# Side-chain replacements in a minibinder against thioredoxin

The target was thioredoxin from Pseudomonadota.

Target sequence: MTDSMLITCPHCHRKNRLPVERLSANPQCGACKQSLFNGKPLALTSAQFAKHSSADLPLVIDFWASWCGPCQQFAPVFEQAASRAEPRARLIKIDTEAAPDLAARFAIRSIPTLLILHHGKEIARLNGAMPAQEFERWLLTNLPAL

Starting binder sequence: QVRMRVTPRGYLYLAERDGRSHLRHSDASGRSAVSAPAFGRPISDEEFDALVDEVDEALDRGEDPADALARLARQ

This is the structural model for those sequences.
């Protein structure tokens, strides 16, 4: 029997159920018809975050703020990783100044902070900006298999 | 890199570079934020936690965030 997963659309935030083997076939959202994987991180509000965290795809979260120099230095590294991480994970950006509830919920004590969340569980956490090769290795080491 | 704490009155951030510090407080709405240069030395997490408590208490008493940061950042 083929397993299926709930995948939240990055555009309309509706959940889509697909067989796991279809994740790599450029699936489209059944509601809005846009691609479920666009190779880019998602900037989410707290309400939108809840829709993604209640689905089945692992989330890789960059907690940041616009005035934070190290956060700005890391942003292109995070951006470039999204296409290579998909469809294995959804890369998310959370602006700590816009989402106090999320910063508190995950006990964010420094930025940038990277967090992997899957099915409501924190899988891994890493503080600080890092070069692309280090970030890619961290993802490979810590992302769950689908 | 940049330390932060969330309080009932918003956020306090501490950015340290080359031994110099800057404090930033933003309220929970994101509409109001102030920054101040601070400490000519690194501060510990315990010192930062104490500062966070002092700022939150000042704001609870109604002190303006900019005035509170300017006063407390001179330590």
């Amino acid at each position: 029997m083929t397993d299926s997963m709930l995948i939240t659309c990055p555009h309309c935030h509706r959940k889509n159920r697909l067989p796991v083997e279809r994740l790599s076939a450029n699936p489209q959202c059944g509601a809005c018809k846009q691609s479920l994987f666009n190779g880019k991180p998602l900037a989410l509000t707290s309400a939108q975050f809840a829709k993604h965290s209640s689905a089945d795809l692992p989330l890789v979260i960059d907690f940041w703020a616009s005035w934070c120099g190290p956060c700005q230095q890391f942003a292109p590294v995070f951006e470039q990783a999204a296409s290579r991480a998909e469809p294995r994970a959804r890369l998310i950006k959370i602006d700590t100044e816009a989402a106090p509830d999320l910063a508190a919920r995950f006990a964010i004590r420094s930025i940038p902070t990277l967090l992997i969340l899957h099915h409501g569980k924190e899988i891994a956490r890493l503080n600080g900006a890092m070069p692309a090769q280090e970030f890619e290795r961290w993802l490979l080491t810590n992302l769950p298999a689908l | 890199q940049v330390r932060m704490r969330v309080t009932p009155r918003g956020y306090l951030y501490l950015a340290e570079r080359d031994g110099r510090s800057h404090l930033r407080h933003s309220d929970a709405s994101g509409r109001s934020a102030v920054s101040a240069p601070a400490f000519g030395r690194p501060i510990s997490d315990e010192e930062f936690d104490a500062l966070v408590d002092e700022v939150d208490e000042a704001l609870d008493r109604g002190e303006d965030p900019a005035d509170a940061l300017a006063r407390l950042a001179r330590q």

All effects on binding were estimated from computed structures, and none was tested in an experiment.

## Design 1: p.Met4Trp

The starting binder served as the first template, the best design so far. Its Met4, in the first strand, lay against target Thr96, Ile108 and Arg109 and shared a backbone hydrogen bond with Arg109. With tryptophan there, computed binding went down sharply. No reliable binding pose emerged, suggesting that the rigid indole was too bulky for a site that accepted flexible methionine.

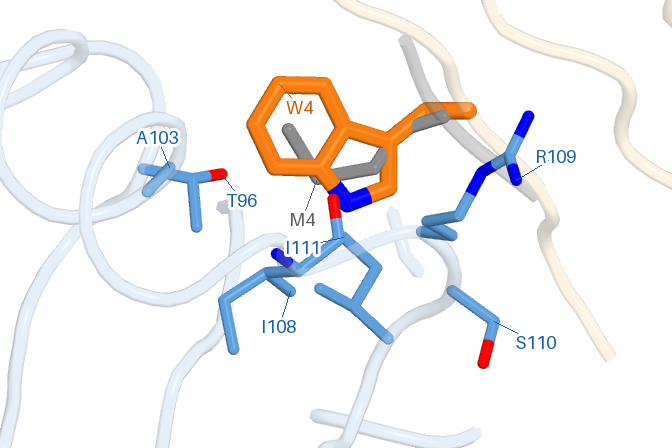
The p.Met4Trp site, with the old side chain gray, the new one orange, and target residues including Thr96, Ile108 and Arg109 blue. Only one of the repeated predictions is pictured each time, with dashes for its possible hydrogen bonds; the description keeps to bonds found in a majority of the models.

## Design 2: p.Arg17Gly

Arg17, in the binder's second strand, only grazed target Gly69 and Pro70. Glycine left computed binding essentially unchanged, and the template was kept. The new residue made no lasting contact, so the arginine had probably contributed little.

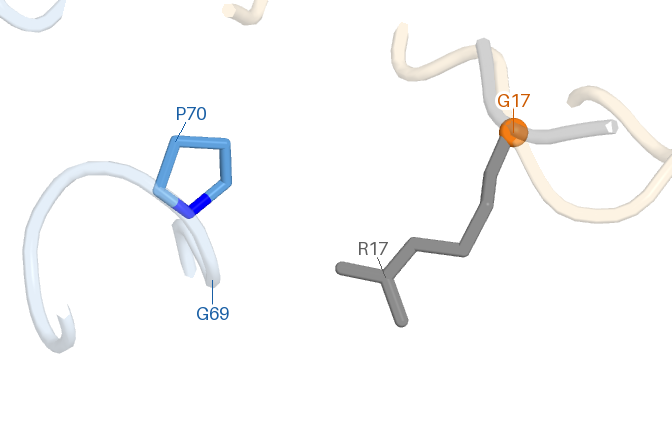
The p.Arg17Gly replacement beside target Gly69 and Pro70.

## Design 3: p.Ala28Gln

The binder's loop residue Ala28 sat just within reach of target Pro100. Computed binding held level with glutamine, which was not adopted. Gln28 brushed target Glu97 and Pro100, apparently too lightly to matter. Elsewhere, binder Tyr13 gained a hydrogen bond to target Glu97, while binder Val2 lost its packing against target Cys68 and Ile111, and binder Val6 against target Ala103.

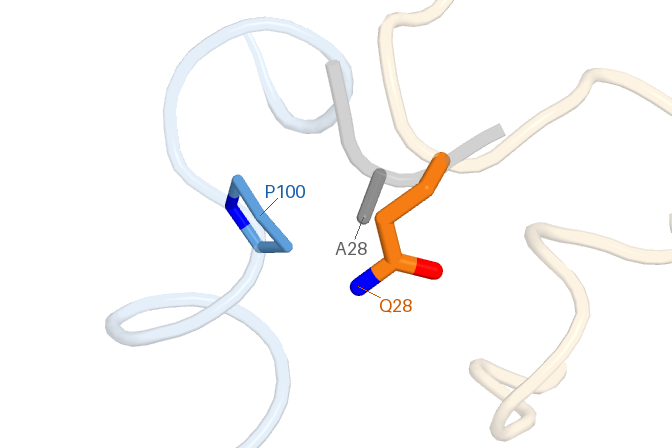
The p.Ala28Gln replacement near target Pro100.

## Design 4: p.Arg3Asn

In the binder's first strand, Arg3 made glancing contact with target Arg109 and Ser110. Asparagine was predicted to diminish binding, and the binder's placement became uncertain. Such faint contacts did not explain the loss, though asparagine's low preference for strands may have played a part.

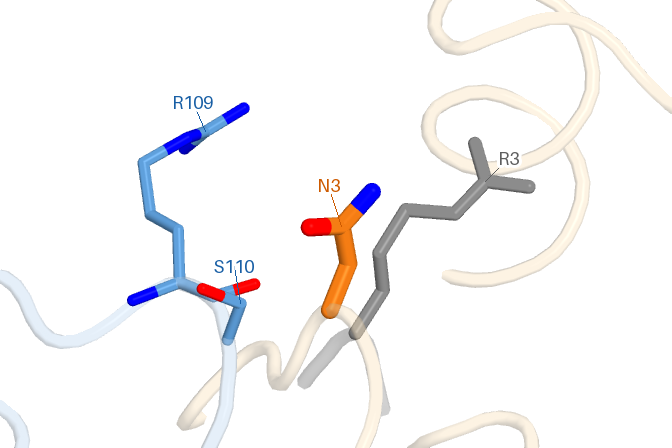
The p.Arg3Asn variant laid onto the template's pose, by target Arg109 and Ser110.

## Design 5: p.Asp49Ser

From the binder's first helix, Asp49 formed a salt bridge with target Arg109. Serine sent computed binding far down and left no dependable pose. A neutral hydroxyl probably could not stand in for the carboxylate opposite that positive charge.

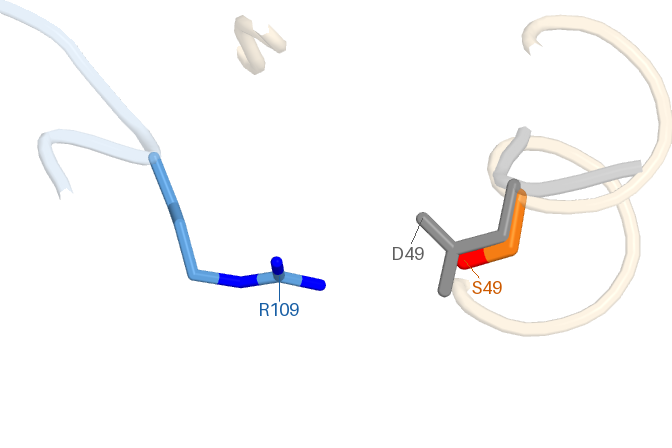
The p.Asp49Ser variant superimposed on the template's pose, with target Arg109.

## Design 6: p.Ala68Val

Ala68, in the binder's second helix, had no consistent contact with the target. Computed binding went up with valine, and this design became the template.

Val68 also stayed off the target. The contacts gained and lost by binder Tyr13, Val2 and Val6 matched those in the neutral p.Ala28Gln design, so they did not explain the gain. The larger hydrophobic side chain may have improved the binder's own packing.

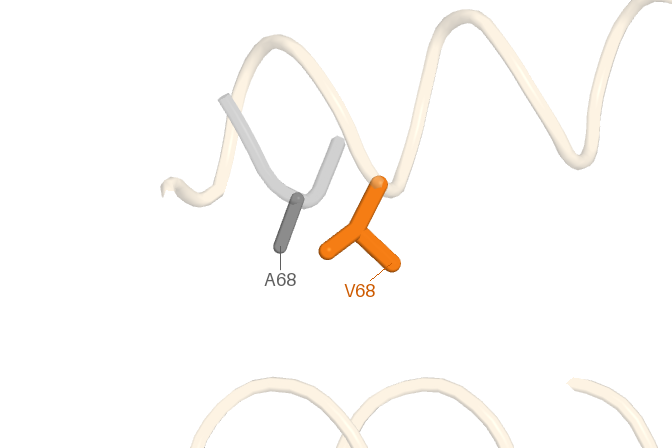
The p.Ala68Val replacement, with no target residue close enough to draw.

## Design 7: p.Arg5Lys

Binder Arg5, in the first strand, rested against target Arg109 despite their like charges and hydrogen-bonded to its backbone. Lysine was predicted to diminish binding greatly, and no convincing complex formed. Since the charge was preserved, the likely loss was arginine's flat guanidinium group, which can stack and donate hydrogen bonds in a geometry that lysine cannot copy.

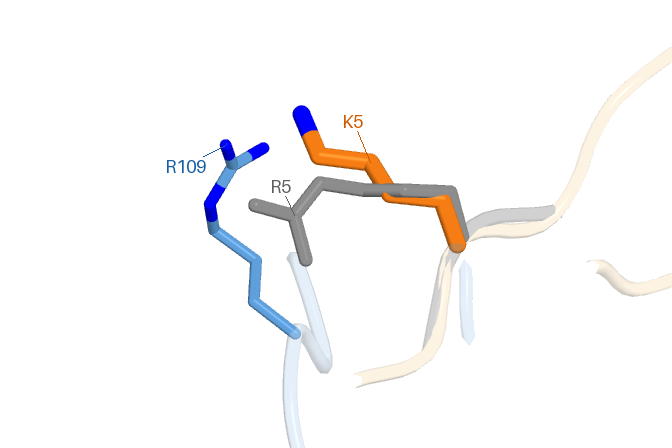
The p.Arg5Lys variant laid onto the template's pose, next to target Arg109.

## Design 8: p.Val2Phe

In the binder's opening loop, Val2 touched target Trp67 and made a backbone-to-backbone hydrogen bond with target Ile111. Computed binding fell steeply with phenylalanine. The binder could not be placed reliably, perhaps because the large ring kept the two backbones apart.

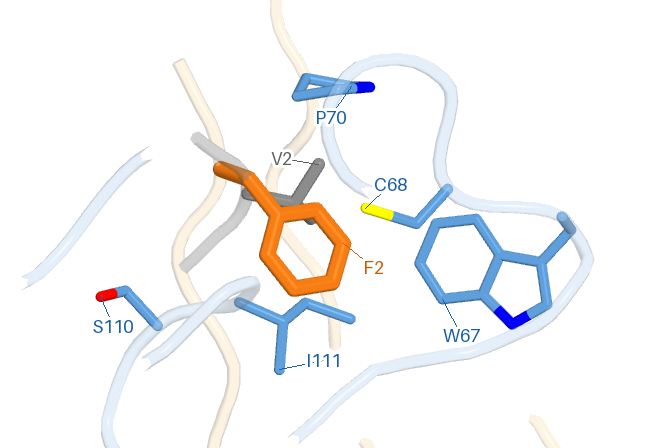
The p.Val2Phe variant on the template's pose, among target residues including Trp67, Cys68 and Ile111.

## Design 9: p.Asp49Tyr

Tyrosine took the place of binder Asp49, the salt-bridge partner of target Arg109. The result was a large drop in computed binding, with no well-defined pose. Aromatic rings can interact favorably with arginine, but here that seemed a poor substitute for a negative charge.

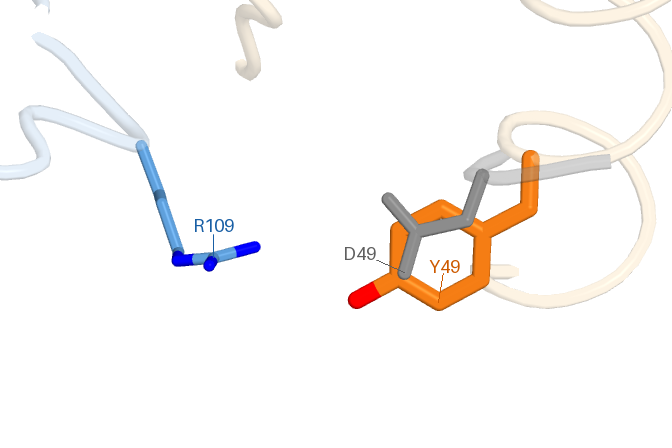
The p.Asp49Tyr replacement and target Arg109.

## Design 10: p.Tyr13Trp

Tyr13, in the template's second strand, packed against target Trp67 and Glu97 and hydrogen-bonded to the latter. With tryptophan, computed binding went down a long way.

Trp13 still touched both residues and reached target Ile111, but the hydrogen bond was gone. Binder Val2 regained target Cys68, whereas binder Met4 lost target Ser110, and binder Tyr11 lost its packing and hydrogen bond with target Thr96. The missing hydroxyl and the wider ring may both have upset the fit.

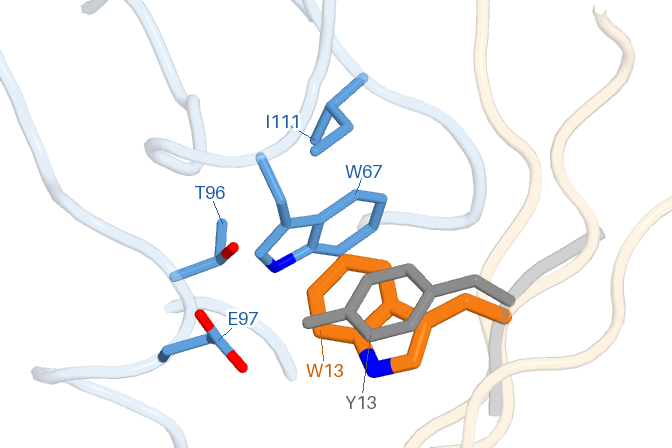
The p.Tyr13Trp replacement with target Trp67, Thr96, Glu97 and Ile111.

## Design 11: p.Met4Thr

In this template, binder Met4 contacted target Thr96, Ile108, Arg109 and Ser110 and kept its backbone bond to Arg109. Threonine was predicted to diminish binding severely. The binder adopted a different pose in which Thr4 had no stable contact. The short, branched side chain probably could not fill methionine's space.

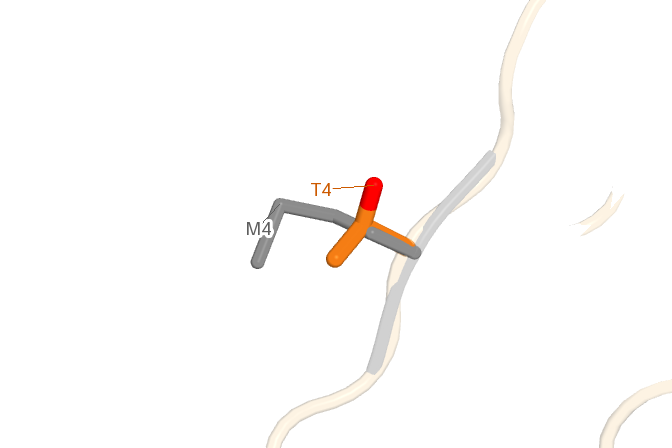
The p.Met4Thr site with the old binder laid onto the new pose and no target residue near enough to show.

## Design 12: p.Asp49Trp

Binder Asp49, still paired with target Arg109, was changed to tryptophan. Computed binding plunged, and the model gave no trustworthy pose. Serine, tyrosine and tryptophan differ widely in size, so the lost charge was the simplest shared explanation.

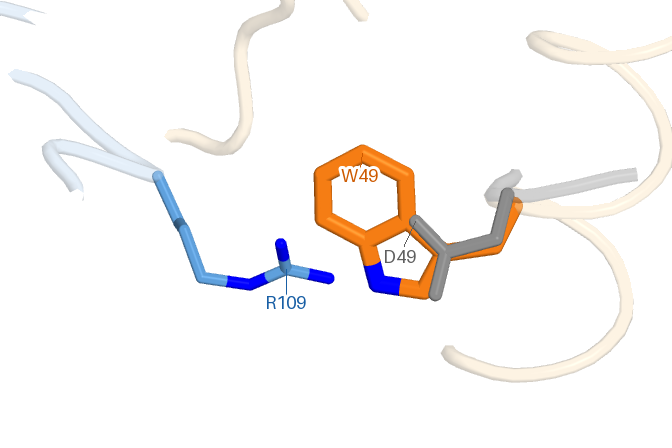
The p.Asp49Trp variant overlaid on the template's pose, beside target Arg109.

## Design 13: p.Met4Ala

Alanine trimmed away most of binder Met4, which had nestled against target Thr96 and Ile108 through Ser110. Computed binding went down. The pose changed again, leaving Ala4 without a persistent contact and supporting the idea that a longer hydrophobic side chain anchored this strand.

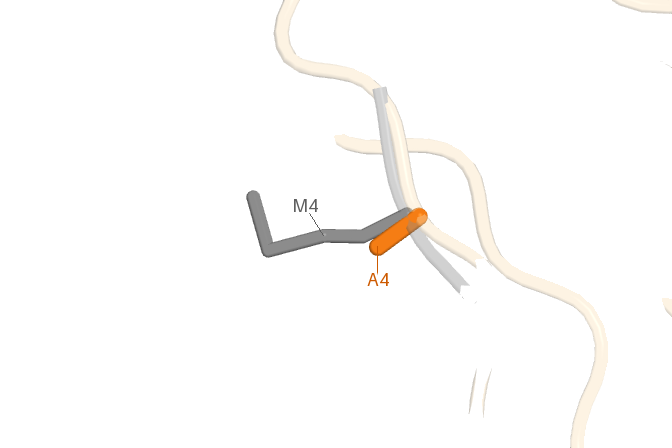
The p.Met4Ala site with the old binder laid onto the new pose and no target residue within drawing range.

## Design 14: p.Arg24Leu

Arg24, in the binder's third strand, leaned on target Trp67. Leucine brought computed binding down heavily and made no steady contact of its own. It probably lacked the reach to meet the indole, and it could not offer arginine's cation–π attraction.

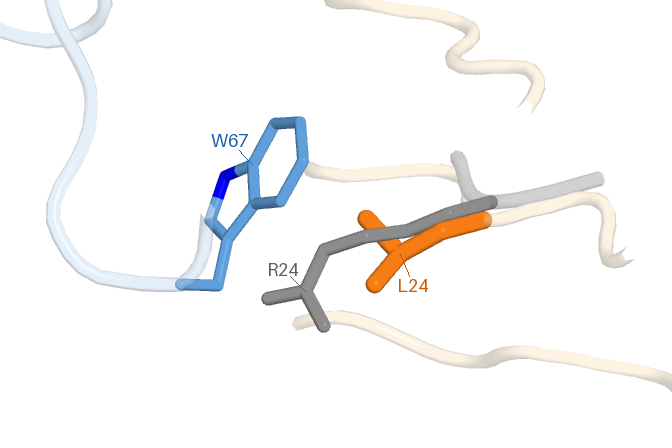
The p.Arg24Leu replacement near target Trp67.

## Design 15: p.Val6Pro

In the template's first strand, Val6 only skimmed target Pro100 and Ala103. Proline was predicted to boost binding and joined p.Ala68Val in the template.

Pro6 had no regular target contact itself. Binder Val2, however, regained its packing against target Cys68 and Ile111, while binder Tyr11 gave up target Thr96 and Glu97 and picked up Ala103. Proline's restricted backbone may have helped seat the neighboring residues.

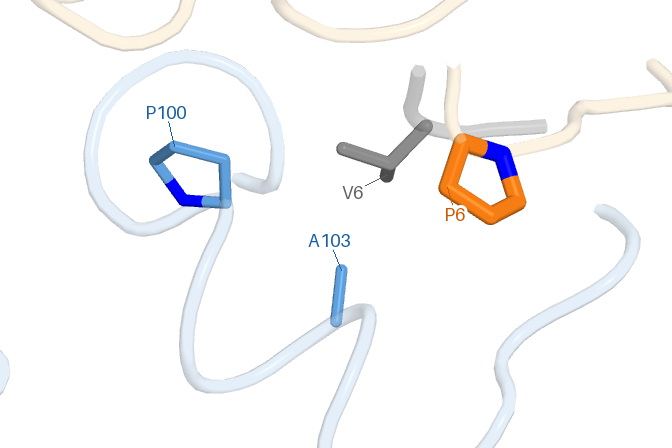
The p.Val6Pro replacement beside target Pro100 and Ala103.

## Design 16: p.Arg3Gln

Binder Arg3, lightly touching target Arg109 and Ser110, was replaced by glutamine. Computed binding went down sharply. Gln3 kept the same faint contacts, which therefore offered no explanation. Both amides tried here removed a positive charge, hinting at an electrostatic role for the arginine, possibly within the binder.

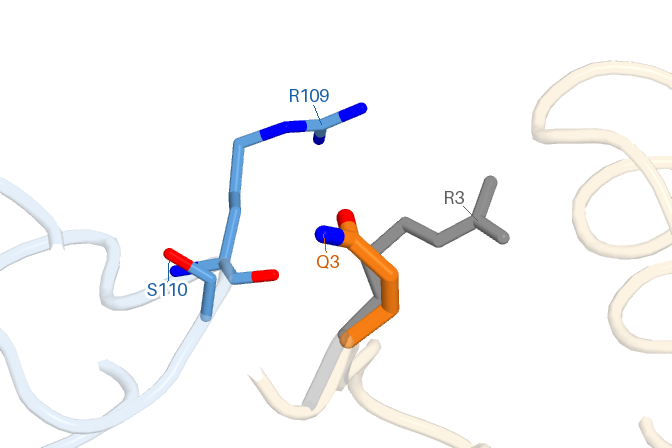
The p.Arg3Gln replacement with target Arg109 and Ser110.

## Design 17: p.Tyr11Ser

Tyr11, in the binder's second strand, now covered target Pro100, Ala103 and Ala104 and hydrogen-bonded to the Ala104 backbone. With serine, computed binding rose, and the replacement was carried into the template.

Ser11 merely brushed target Thr96 and Pro100, but binder Pro6 settled against target Ala103 and Ala104. The salt bridge from binder Asp49 to target Arg109, which had lapsed in the preceding template, also returned. Removing the ring plausibly gave the proline room to meet the target's helix.

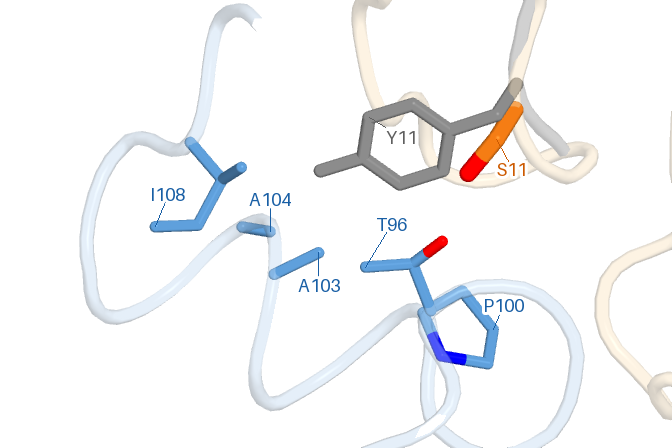
The p.Tyr11Ser replacement among target residues including Thr96, Pro100, Ala103 and Ala104.

## Design 18: p.Met4Leu

Leucine replaced binder Met4, which lay against target Thr96, Ile108 and Arg109. Computed binding stayed about the same, and the template retained methionine. Leu4 preserved those contacts and the backbone bond to Arg109, and also touched target Ser110. Unlike tryptophan, threonine and alanine, it seemed close enough to methionine in size and hydrophobicity to fill the site.

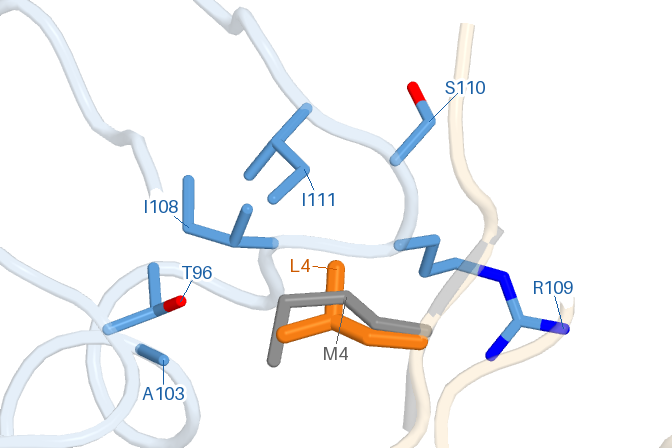
The p.Met4Leu replacement with target residues including Thr96, Ile108, Arg109 and Ser110.

## The final design: p.Val6Pro + p.Tyr11Ser + p.Ala68Val

The best design combined these three replacements. Its computed binding was far above that of the starting binder, and its interface was predicted with confidence.

Final binder sequence: QVRMRPTPRGSLYLAERDGRSHLRHSDASGRSAVSAPAFGRPISDEEFDALVDEVDEALDRGEDPADVLARLARQ

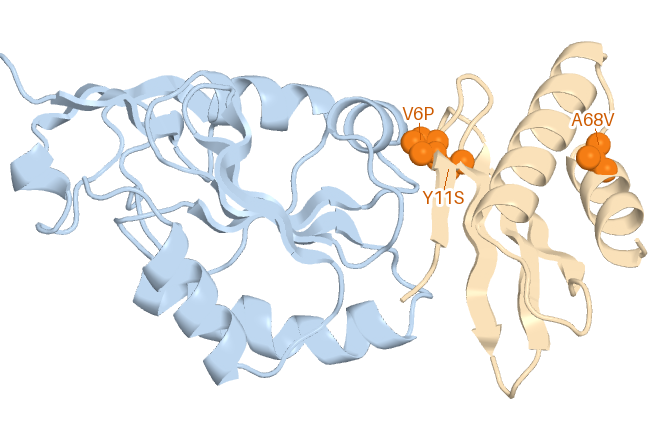
The final complex, with the target pale blue, the binder pale orange, and the side chains from p.Val6Pro + p.Tyr11Ser + p.Ala68Val as orange spheres.

## What this thioredoxin wanted from a binder

The predictions favored a binder whose opening segment paired with the backbone of target Arg109 and Ile111. On the binder side, that meant compact valine at position 2, a medium-sized hydrophobic residue such as methionine or leucine at 4, and arginine at 5. Binder Arg3 was also preferred despite its slight contacts, as was negatively charged Asp49 opposite target Arg109.

Around target Trp67 and Glu97, the models favored binder Tyr13, with its ring and hydroxyl, and the long, positive Arg24. Near target Ala103 and Ala104, they preferred proline at binder position 6 and a small residue at 11, although serine was tried only with the proline present. Binder Val68 helped from outside the interface.

The predictions argued against large rings at binder positions 2 and 4, short side chains at 4, tryptophan at 13, and neutral replacements at 3, 24 or 49. Even the conservative change from arginine to lysine at position 5 carried a large cost in computed binding.